Designing a nanobody against a ribosome hibernation promoting factor

How do you grip a surface made mostly of charged and polar side chains? The target, a ribosome hibernation promoting factor from an Opitutae bacterium, presents a helical face of lysines and acids with few hydrophobic groups, and a binder has to compensate for the water it displaces. All structures here are models, and every effect on binding comes from a computed interface score rather than an experiment.

Target: MKNNLIISGLHLDLTVPLKKLVHDKMEKIFKHQEKIIRARIELDHDARSSSHQNEFTAKGHLELKGATITISSSSENMYKSIDDLIEKLDRGLRRRARLRRVKRKQHSLQDLPTAA

Starting nanobody: QVQLQESGGGLVQPGGSLRLSCAASGRTFSTDSMSWFRQAPGKEREFVAVAYGSSGSTFYADSVQGRFTVSRDDAKNTVYLQMNSLKPEDTAVYYCAITPYGSSGGPPAYWGQGTQVTVSA

In silico complex, binder last:
């Protein structure tokens, strides 16, 4: 029930449709079993870019227990930048879950008595 | 076989309150987004509010922010809309809608038949 997602905009109108899109897309991220304490999504339109490739940036900050994931994605289209960001955040969380699972296995094996 | 049934609509004076309910059946909805839309006569259907399943977040259209509260009870597969400080502009047919997790960002996949809310002096 409590909102754990903060959306901000720089150099652009943060419209209701755009905010809702980010909320909708972030459901994939919040479905992960690891608790996300807070997510901040920052959207930026740099009209001064010499290339359209970096005109729209979506940056994500995931506050986790004992860690932070920070990822940025830029492209010629804000919707593409948001999609790319979501995919990268999802991959980062999946990688983190795999690493934590490996560490738990290693810790459990170290706790077992060594056979003579 | 997904079915959505809205209830709780009616006639109310300006400044009054109503609570809408939408009971859902036919699948498990705990990771789905449950939302409210409305359509006034002669206007297009518009987004009102959503209760997200995975994050537990809520989100509102600007026109209702601070006056409406969406909530959900996953054990009952039900979403609610508490509407306070009602205005004549809120007069519309209110629809419950569900967006499955895999369809996030797209239009809702399931719709109820609607319940009429009329705010009239």
């Amino acid at each position: 029930m409590k909102n754990n997602l903060i959306i901000s905009g720089l150099h652009l109108d943060l419209t209701v449709p755009l905010k809702k899109l980010v909320h909708d897309k972030m459901e994939k991220i919040f479905k992960h079993q690891e608790k996300i304490i807070r997510a901040r999504i920052e959207l930026d339109h740099d009209a001064r870019s010499s290339s359209h490739q970096n005109e729209f940036t979506a940056k994500g900050h995931l506050e986790l227990k004992g860690a932070t994931i920070t990822i940025s994605s830029s492209s010629e289209n804000m919707y593409k930048s948001i999609d790319d960001l979501i995919e990268k955040l999802d991959r980062g969380l999946r990688r983190r879950a795999r690493l934590r699972r490996v560490k738990r296995k290693q810790h459990s094996l170290q706790d077992l008595p060594t056979a003579a | 076989q997904v079915q959505l049934q809205e209830s709780g609509g009616g006639l109310v004076q300006p400044g009054g309150s109503l609570r809408l309910s939408c009971a859902a059946s036919g699948r498990t909805f705990s990771t789905d987004s449950m939302s409210w839309f409305r359509q006034a006569p002669g206007k297009e259907r518009e987004f009102v509010a959503v209760a997200y399943g995975s994050s537990g977040s809520t989100f509102y259209a600007d026109s209702v922010q601070g006056r409406f509260t969406v909530s959900r009870d996953d054990a009952k597969n039900t979403v609610y809309l508490q509407m306070n400080s009602l205005k004549p502009e809120d007069t519309a047919v209110y629809y419950c809608a569900i967006t499955p997790y895999g369809s996030s960002g797209g239009p809702p996949a399931y719709w109820g038949q609607g319940t009429q809310v009329t705010v009239s002096a």

Numbering runs sequentially along each chain, with no antibody scheme. Every mutation is in the binder and is judged against the current lead, initially the starting design.

Trial 1. T99Y enlarges CDR3's Thr99, which has no lasting contact with the target. Computed binding drops sharply. The variant cannot be placed reliably, so any reason is a guess, but the ring may crowd the base of the loop.

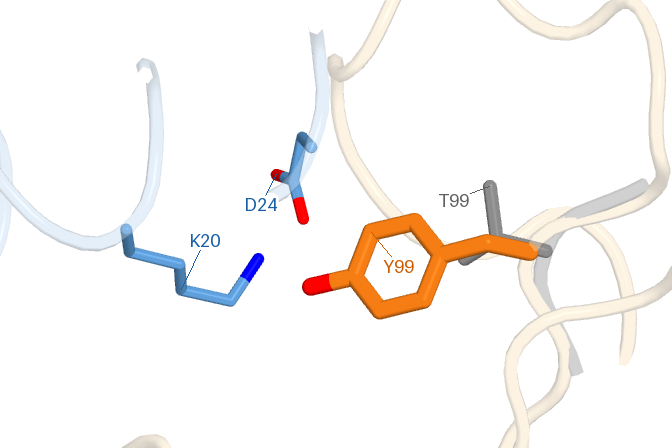
T99Y overlaid on the lead's pose near target Lys20 and Asp24, with the old side chain gray, the new orange and the target blue. In every panel, a dashed line is a polar contact in that particular model; the description keeps to bonds found in a majority of the models.

Trial 2. Y52Q, S55Q and F59Y all alter CDR2. Tyr52 lies against target His23, Asp24 and Glu27 and hydrogen-bonds to Asp24. Ser55 hydrogen-bonds to target Glu27 and rests on Phe30, while Phe59 covers target Val16, Lys19, Lys20 and His23. The variant is predicted to bind much more weakly. Its pose is uncertain, and no single mutation can be blamed.

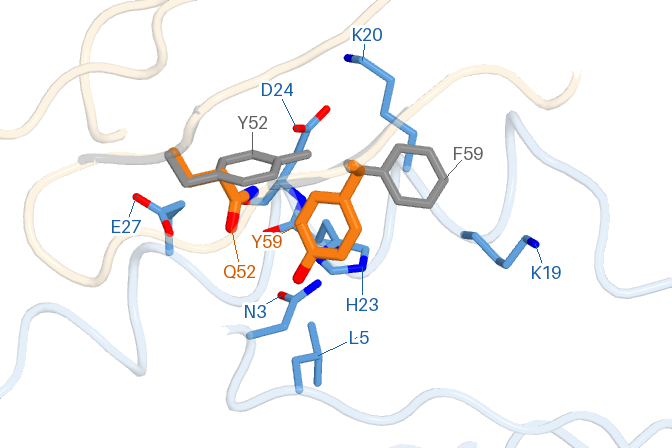
F59Y and Y52Q overlaid near target Lys20, His23 and Asp24.

Trial 3. Y52A and S55A trim the same tyrosine and serine, and G53N changes a glycine whose backbone bonds to target Glu27. Together they are predicted to destabilize the complex severely. No dependable pose emerges; losing the ring and hydroxyls is a plausible cause.

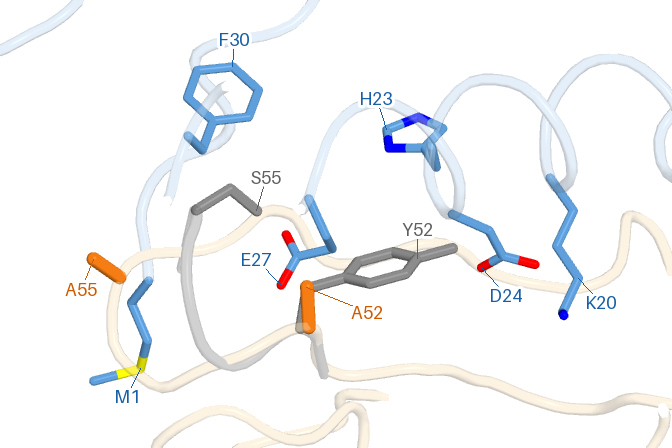
Y52A and S55A overlaid near target Asp24, Glu27 and Phe30.

Trial 4. S55R alone replaces the serine that meets target Glu27 and Phe30. It is inferior by the score, with no trustworthy pose. Arginine could in principle pair with glutamate, but it may be too long to replace a close-range hydroxyl bond.

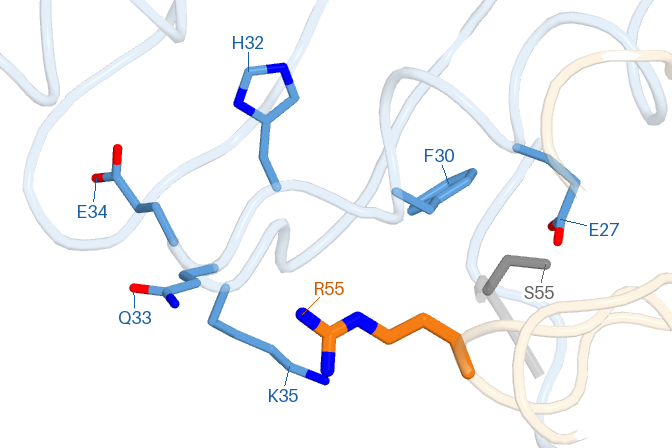
S55R overlaid near target Glu27 and Phe30.

Trial 5. F59K puts a flexible cation in place of the ring covering target Val16, Lys19, Lys20 and His23. Computed binding goes far down, and the placement becomes uncertain. A ring can lie on the hydrocarbon stems of lysines, whereas another lysine probably packs less well and adds repulsion.

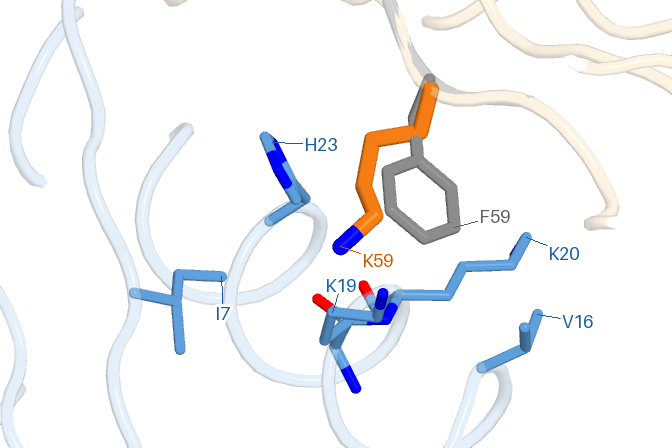
F59K overlaid near target Val16, Lys19, Lys20 and His23.

Trial 6. Y52R swaps out the tyrosine lying across target His23, Asp24 and Glu27. Much weaker binding is predicted, without a reliable pose. Despite the nearby acids, positive charge apparently cannot replace a flat ring tipped with a hydroxyl.

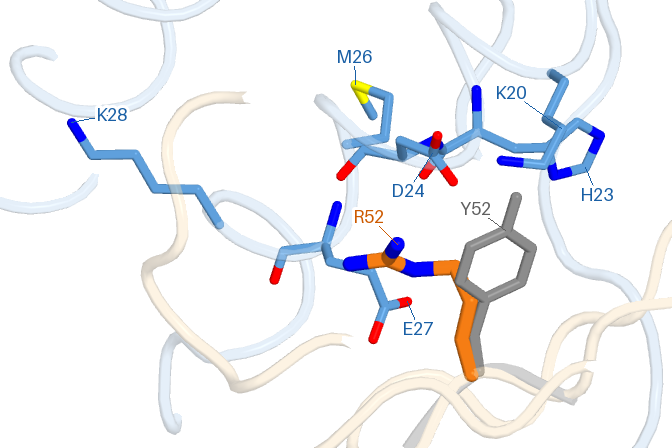
Y52R overlaid near target His23, Asp24 and Glu27.

Trial 7. G56P in CDR2 accompanies Y101D and S104Y in CDR3. Gly56 grazes target Met1, Tyr101 leans on target Lys28 and Lys31, and Ser104 brushes target Asp24 and Glu27. The set is far inferior by the score. With no settled pose, backbone strain, lost packing and crowding all remain possible.

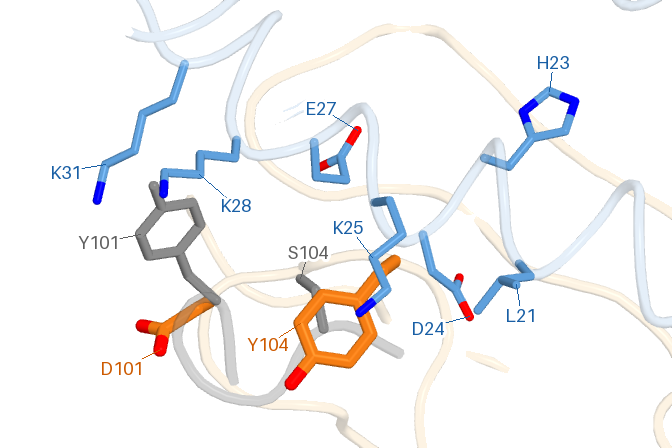
S104Y and Y101D overlaid near target Asp24, Glu27, Lys28 and Lys31.

Trial 8. Y52H and F59L shrink the CDR2 rings on the target helix, while S57D changes a serine hydrogen-bonded to target Asn3. This is predicted to destabilize the complex greatly. The docking is unreliable, though reduced coverage of the helix could contribute.

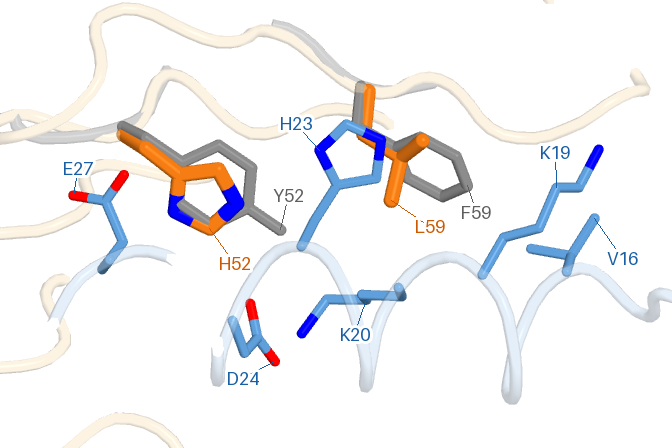
Y52H and F59L overlaid near target Lys20, His23 and Asp24.

Trial 9. S55D, S57I and S104A replace the serines that bond to target Glu27, bond to target Asn3 and skim target Asp24 and Glu27, respectively. Computed binding falls steeply, leaving no credible pose. Repulsion between binder Asp55 and target Glu27 is a suspect, but it is not tested separately.

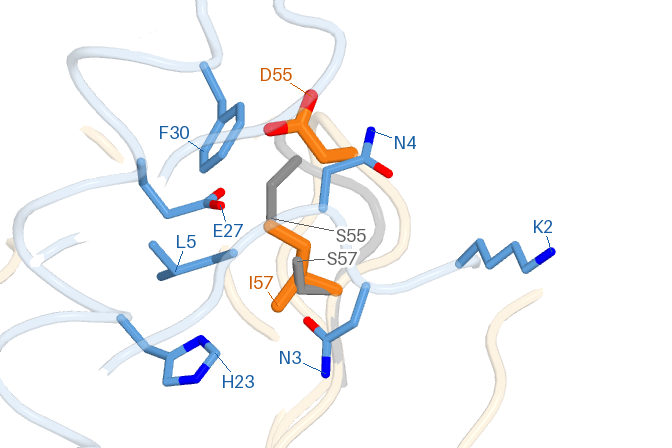
S55D and S57I overlaid near target Asn3, Glu27 and Phe30.

Trial 10. F59T substitutes a small, uncharged residue for the ring over target Val16, Lys19, Lys20 and His23. The design is predicted to bind far more weakly, and its pose is doubtful. Taken with F59K, this suggests that the position needs a broad nonpolar face.

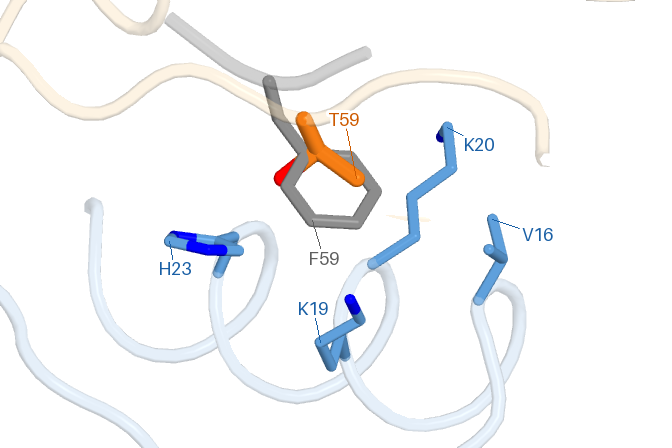
F59T near target Val16, Lys19, Lys20 and His23.

Trial 11. G53A, S57N and P100N come together. Gly53 bonds through its backbone to target Glu27, Ser57 bonds to target Asn3, and Pro100 in CDR3 has no persistent contact. The variant is predicted to bind far more tightly and becomes the current lead. Ala53 keeps the backbone bond, Asn57 lightly meets target Lys2, Asn3, Leu5 and His23, and Asn100 grazes target Lys31. Binder Tyr101 leaves target Lys31 and gains packing on Asp24 and Glu27. The loops may be seated better, but this trial cannot divide the credit.

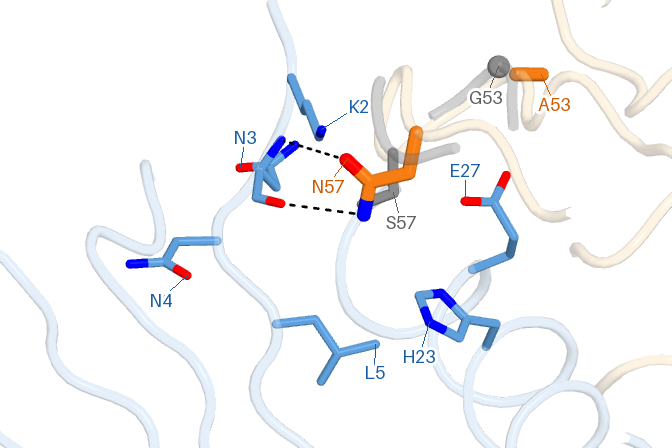
S57N and G53A near target Asn3, Leu5, His23 and Glu27.

Trial 12. N57S reverts just the asparagine that brushes target Lys2, Asn3, Leu5 and His23. Computed binding goes down by a wide margin. Serine only grazes target Asn3 and His23, so the longer amide seems to matter in this background.

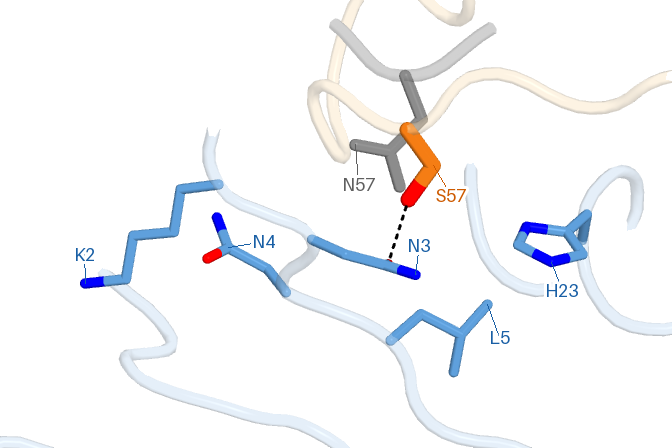
N57S near target Lys2, Asn3, Leu5 and His23.

Trial 13. N57F puts a ring in place of that same lightly contacting asparagine. It proves inferior by the score, even though Phe57 packs against target Asn4, Leu5, His23 and Phe30. Extra packing apparently does not make up for losing a polar group that can reach the target's N-terminal segment.

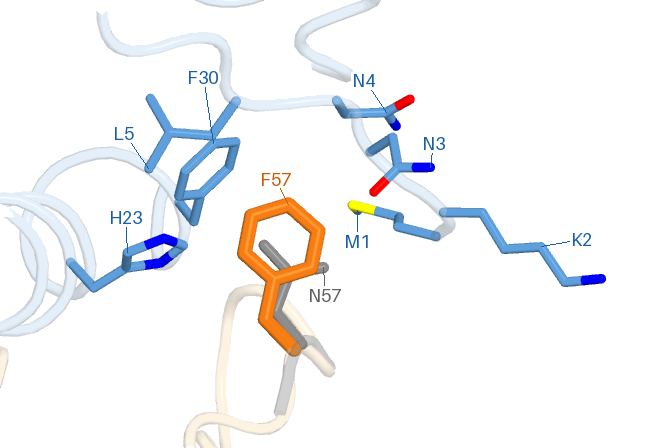
N57F near target Asn4, Leu5, His23 and Phe30.

Trial 14. S33A, S54W and S104R span all three CDRs. Ser33 grazes target Glu27; Ser54 bonds to it through the backbone and also rests on target Phe30 and Lys31; Ser104 has a backbone bond to target Lys25. Weaker binding is predicted. Trp54 keeps the serine's contacts without finding new partners, Ala33 and Arg104 lose regular contact, and binder Ala53 loses its bond to target Glu27. Those polar losses may explain the decline, whichever mutation causes it.

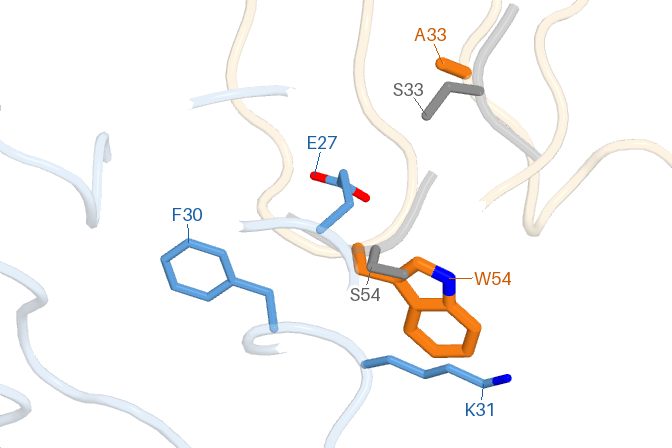
S54W and S33A near target Glu27, Phe30 and Lys31.

Trial 15. Y52N exchanges the ring on target His23, Asp24 and Glu27 for a short amide. The mutation is predicted to destabilize the complex heavily, and no convincing pose results. As with arginine, hydrogen-bonding ability without the ring seems insufficient.

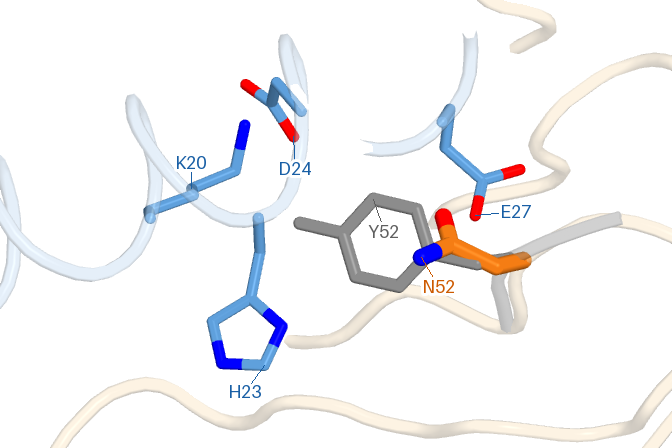
Y52N overlaid near target His23, Asp24 and Glu27.

Trial 16. T28I changes a CDR1 threonine that makes no consistent contact with the target. Computed binding goes up, and this becomes the current lead. Ile28 stays off the target too, so the contacts do not explain the gain.

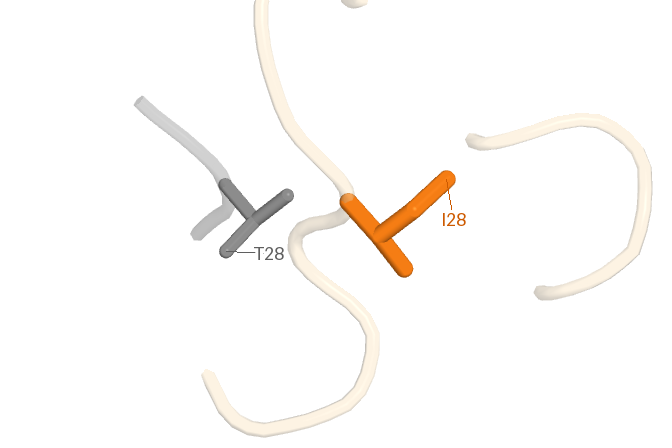
T28I, with no target residue close enough to draw.

Trial 17. G56S adds a side chain to the CDR2 glycine, which now skims target Lys2. The result is far inferior by the score. Ser56 still skims that lysine, but binder Ser33 loses a hydrogen bond to target Glu27, and binder Tyr101 slips off target Asp24. Glycine may permit a loop shape that positions the rest of the interface.

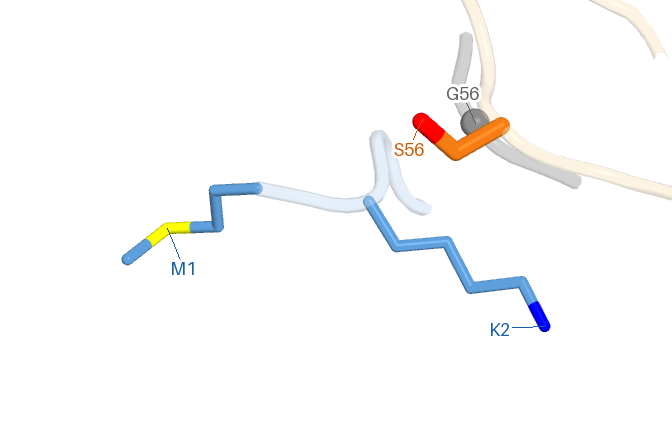
G56S near target Met1 and Lys2.

Trial 18. N57T replaces the asparagine, which in the current lead hydrogen-bonds to target Asn4 and packs against His23. Predicted binding is much weaker. Thr57 only brushes target Asn3 and His23, while binder Ser33 and Ser55 lose bonds to target Glu27 and Asn4, respectively. Like serine, threonine is probably too short to do the amide's job.

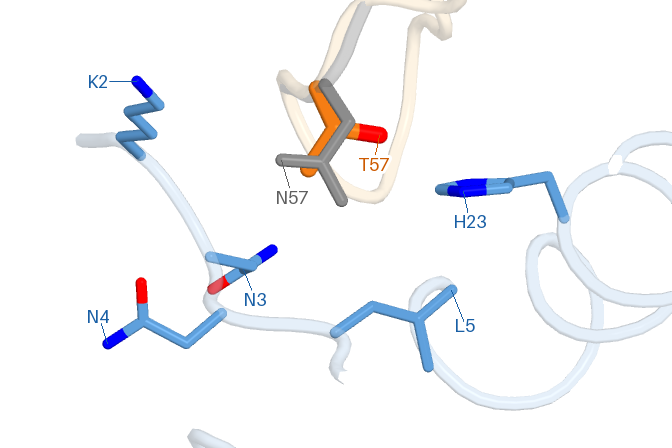
N57T near target Asn3, Asn4 and His23.

The best design overall comes from trial 16 and carries T28I, G53A, S57N and P100N. It has a confidently modelled interface and is predicted to bind far more tightly than the start.

Final nanobody: QVQLQESGGGLVQPGGSLRLSCAASGRIFSTDSMSWFRQAPGKEREFVAVAYASSGNTFYADSVQGRFTVSRDDAKNTVYLQMNSLKPEDTAVYYCAITNYGSSGGPPAYWGQGTQVTVSA

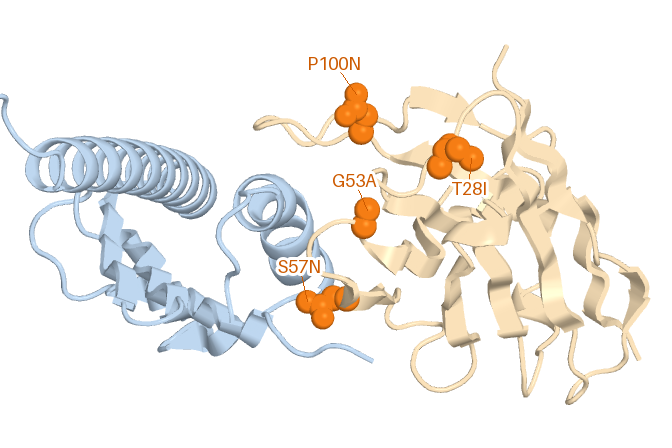
The final complex, with the target pale blue, the binder pale orange and the mutated side chains as orange spheres.

For this target, the predictions favor aromatic rings on the helix: binder Tyr52 across target His23, Asp24 and Glu27, and binder Phe59 over target Val16, Lys19, Lys20 and His23. Binder Tyr101 adds packing on target Asp24 and Glu27, and framework Phe47 and Asp62 meet target Lys20 and Val16, though none is tested alone.

They also favor small residues around target Glu27, which hydrogen-bonds to binder Ser33, Ser55 and the backbone of positions 53 to 55. Binder position 56 prefers glycine to serine, and 57 prefers an asparagine bridging target Asn4 and His23 to serine, threonine or phenylalanine. Ile28 is favored for unclear reasons, while Ala53 and Asn100 are supported only as part of a group. By these predictions, avoid trading the CDR2 rings for charged or small polar residues, and avoid bulk at binder positions 55 and 99.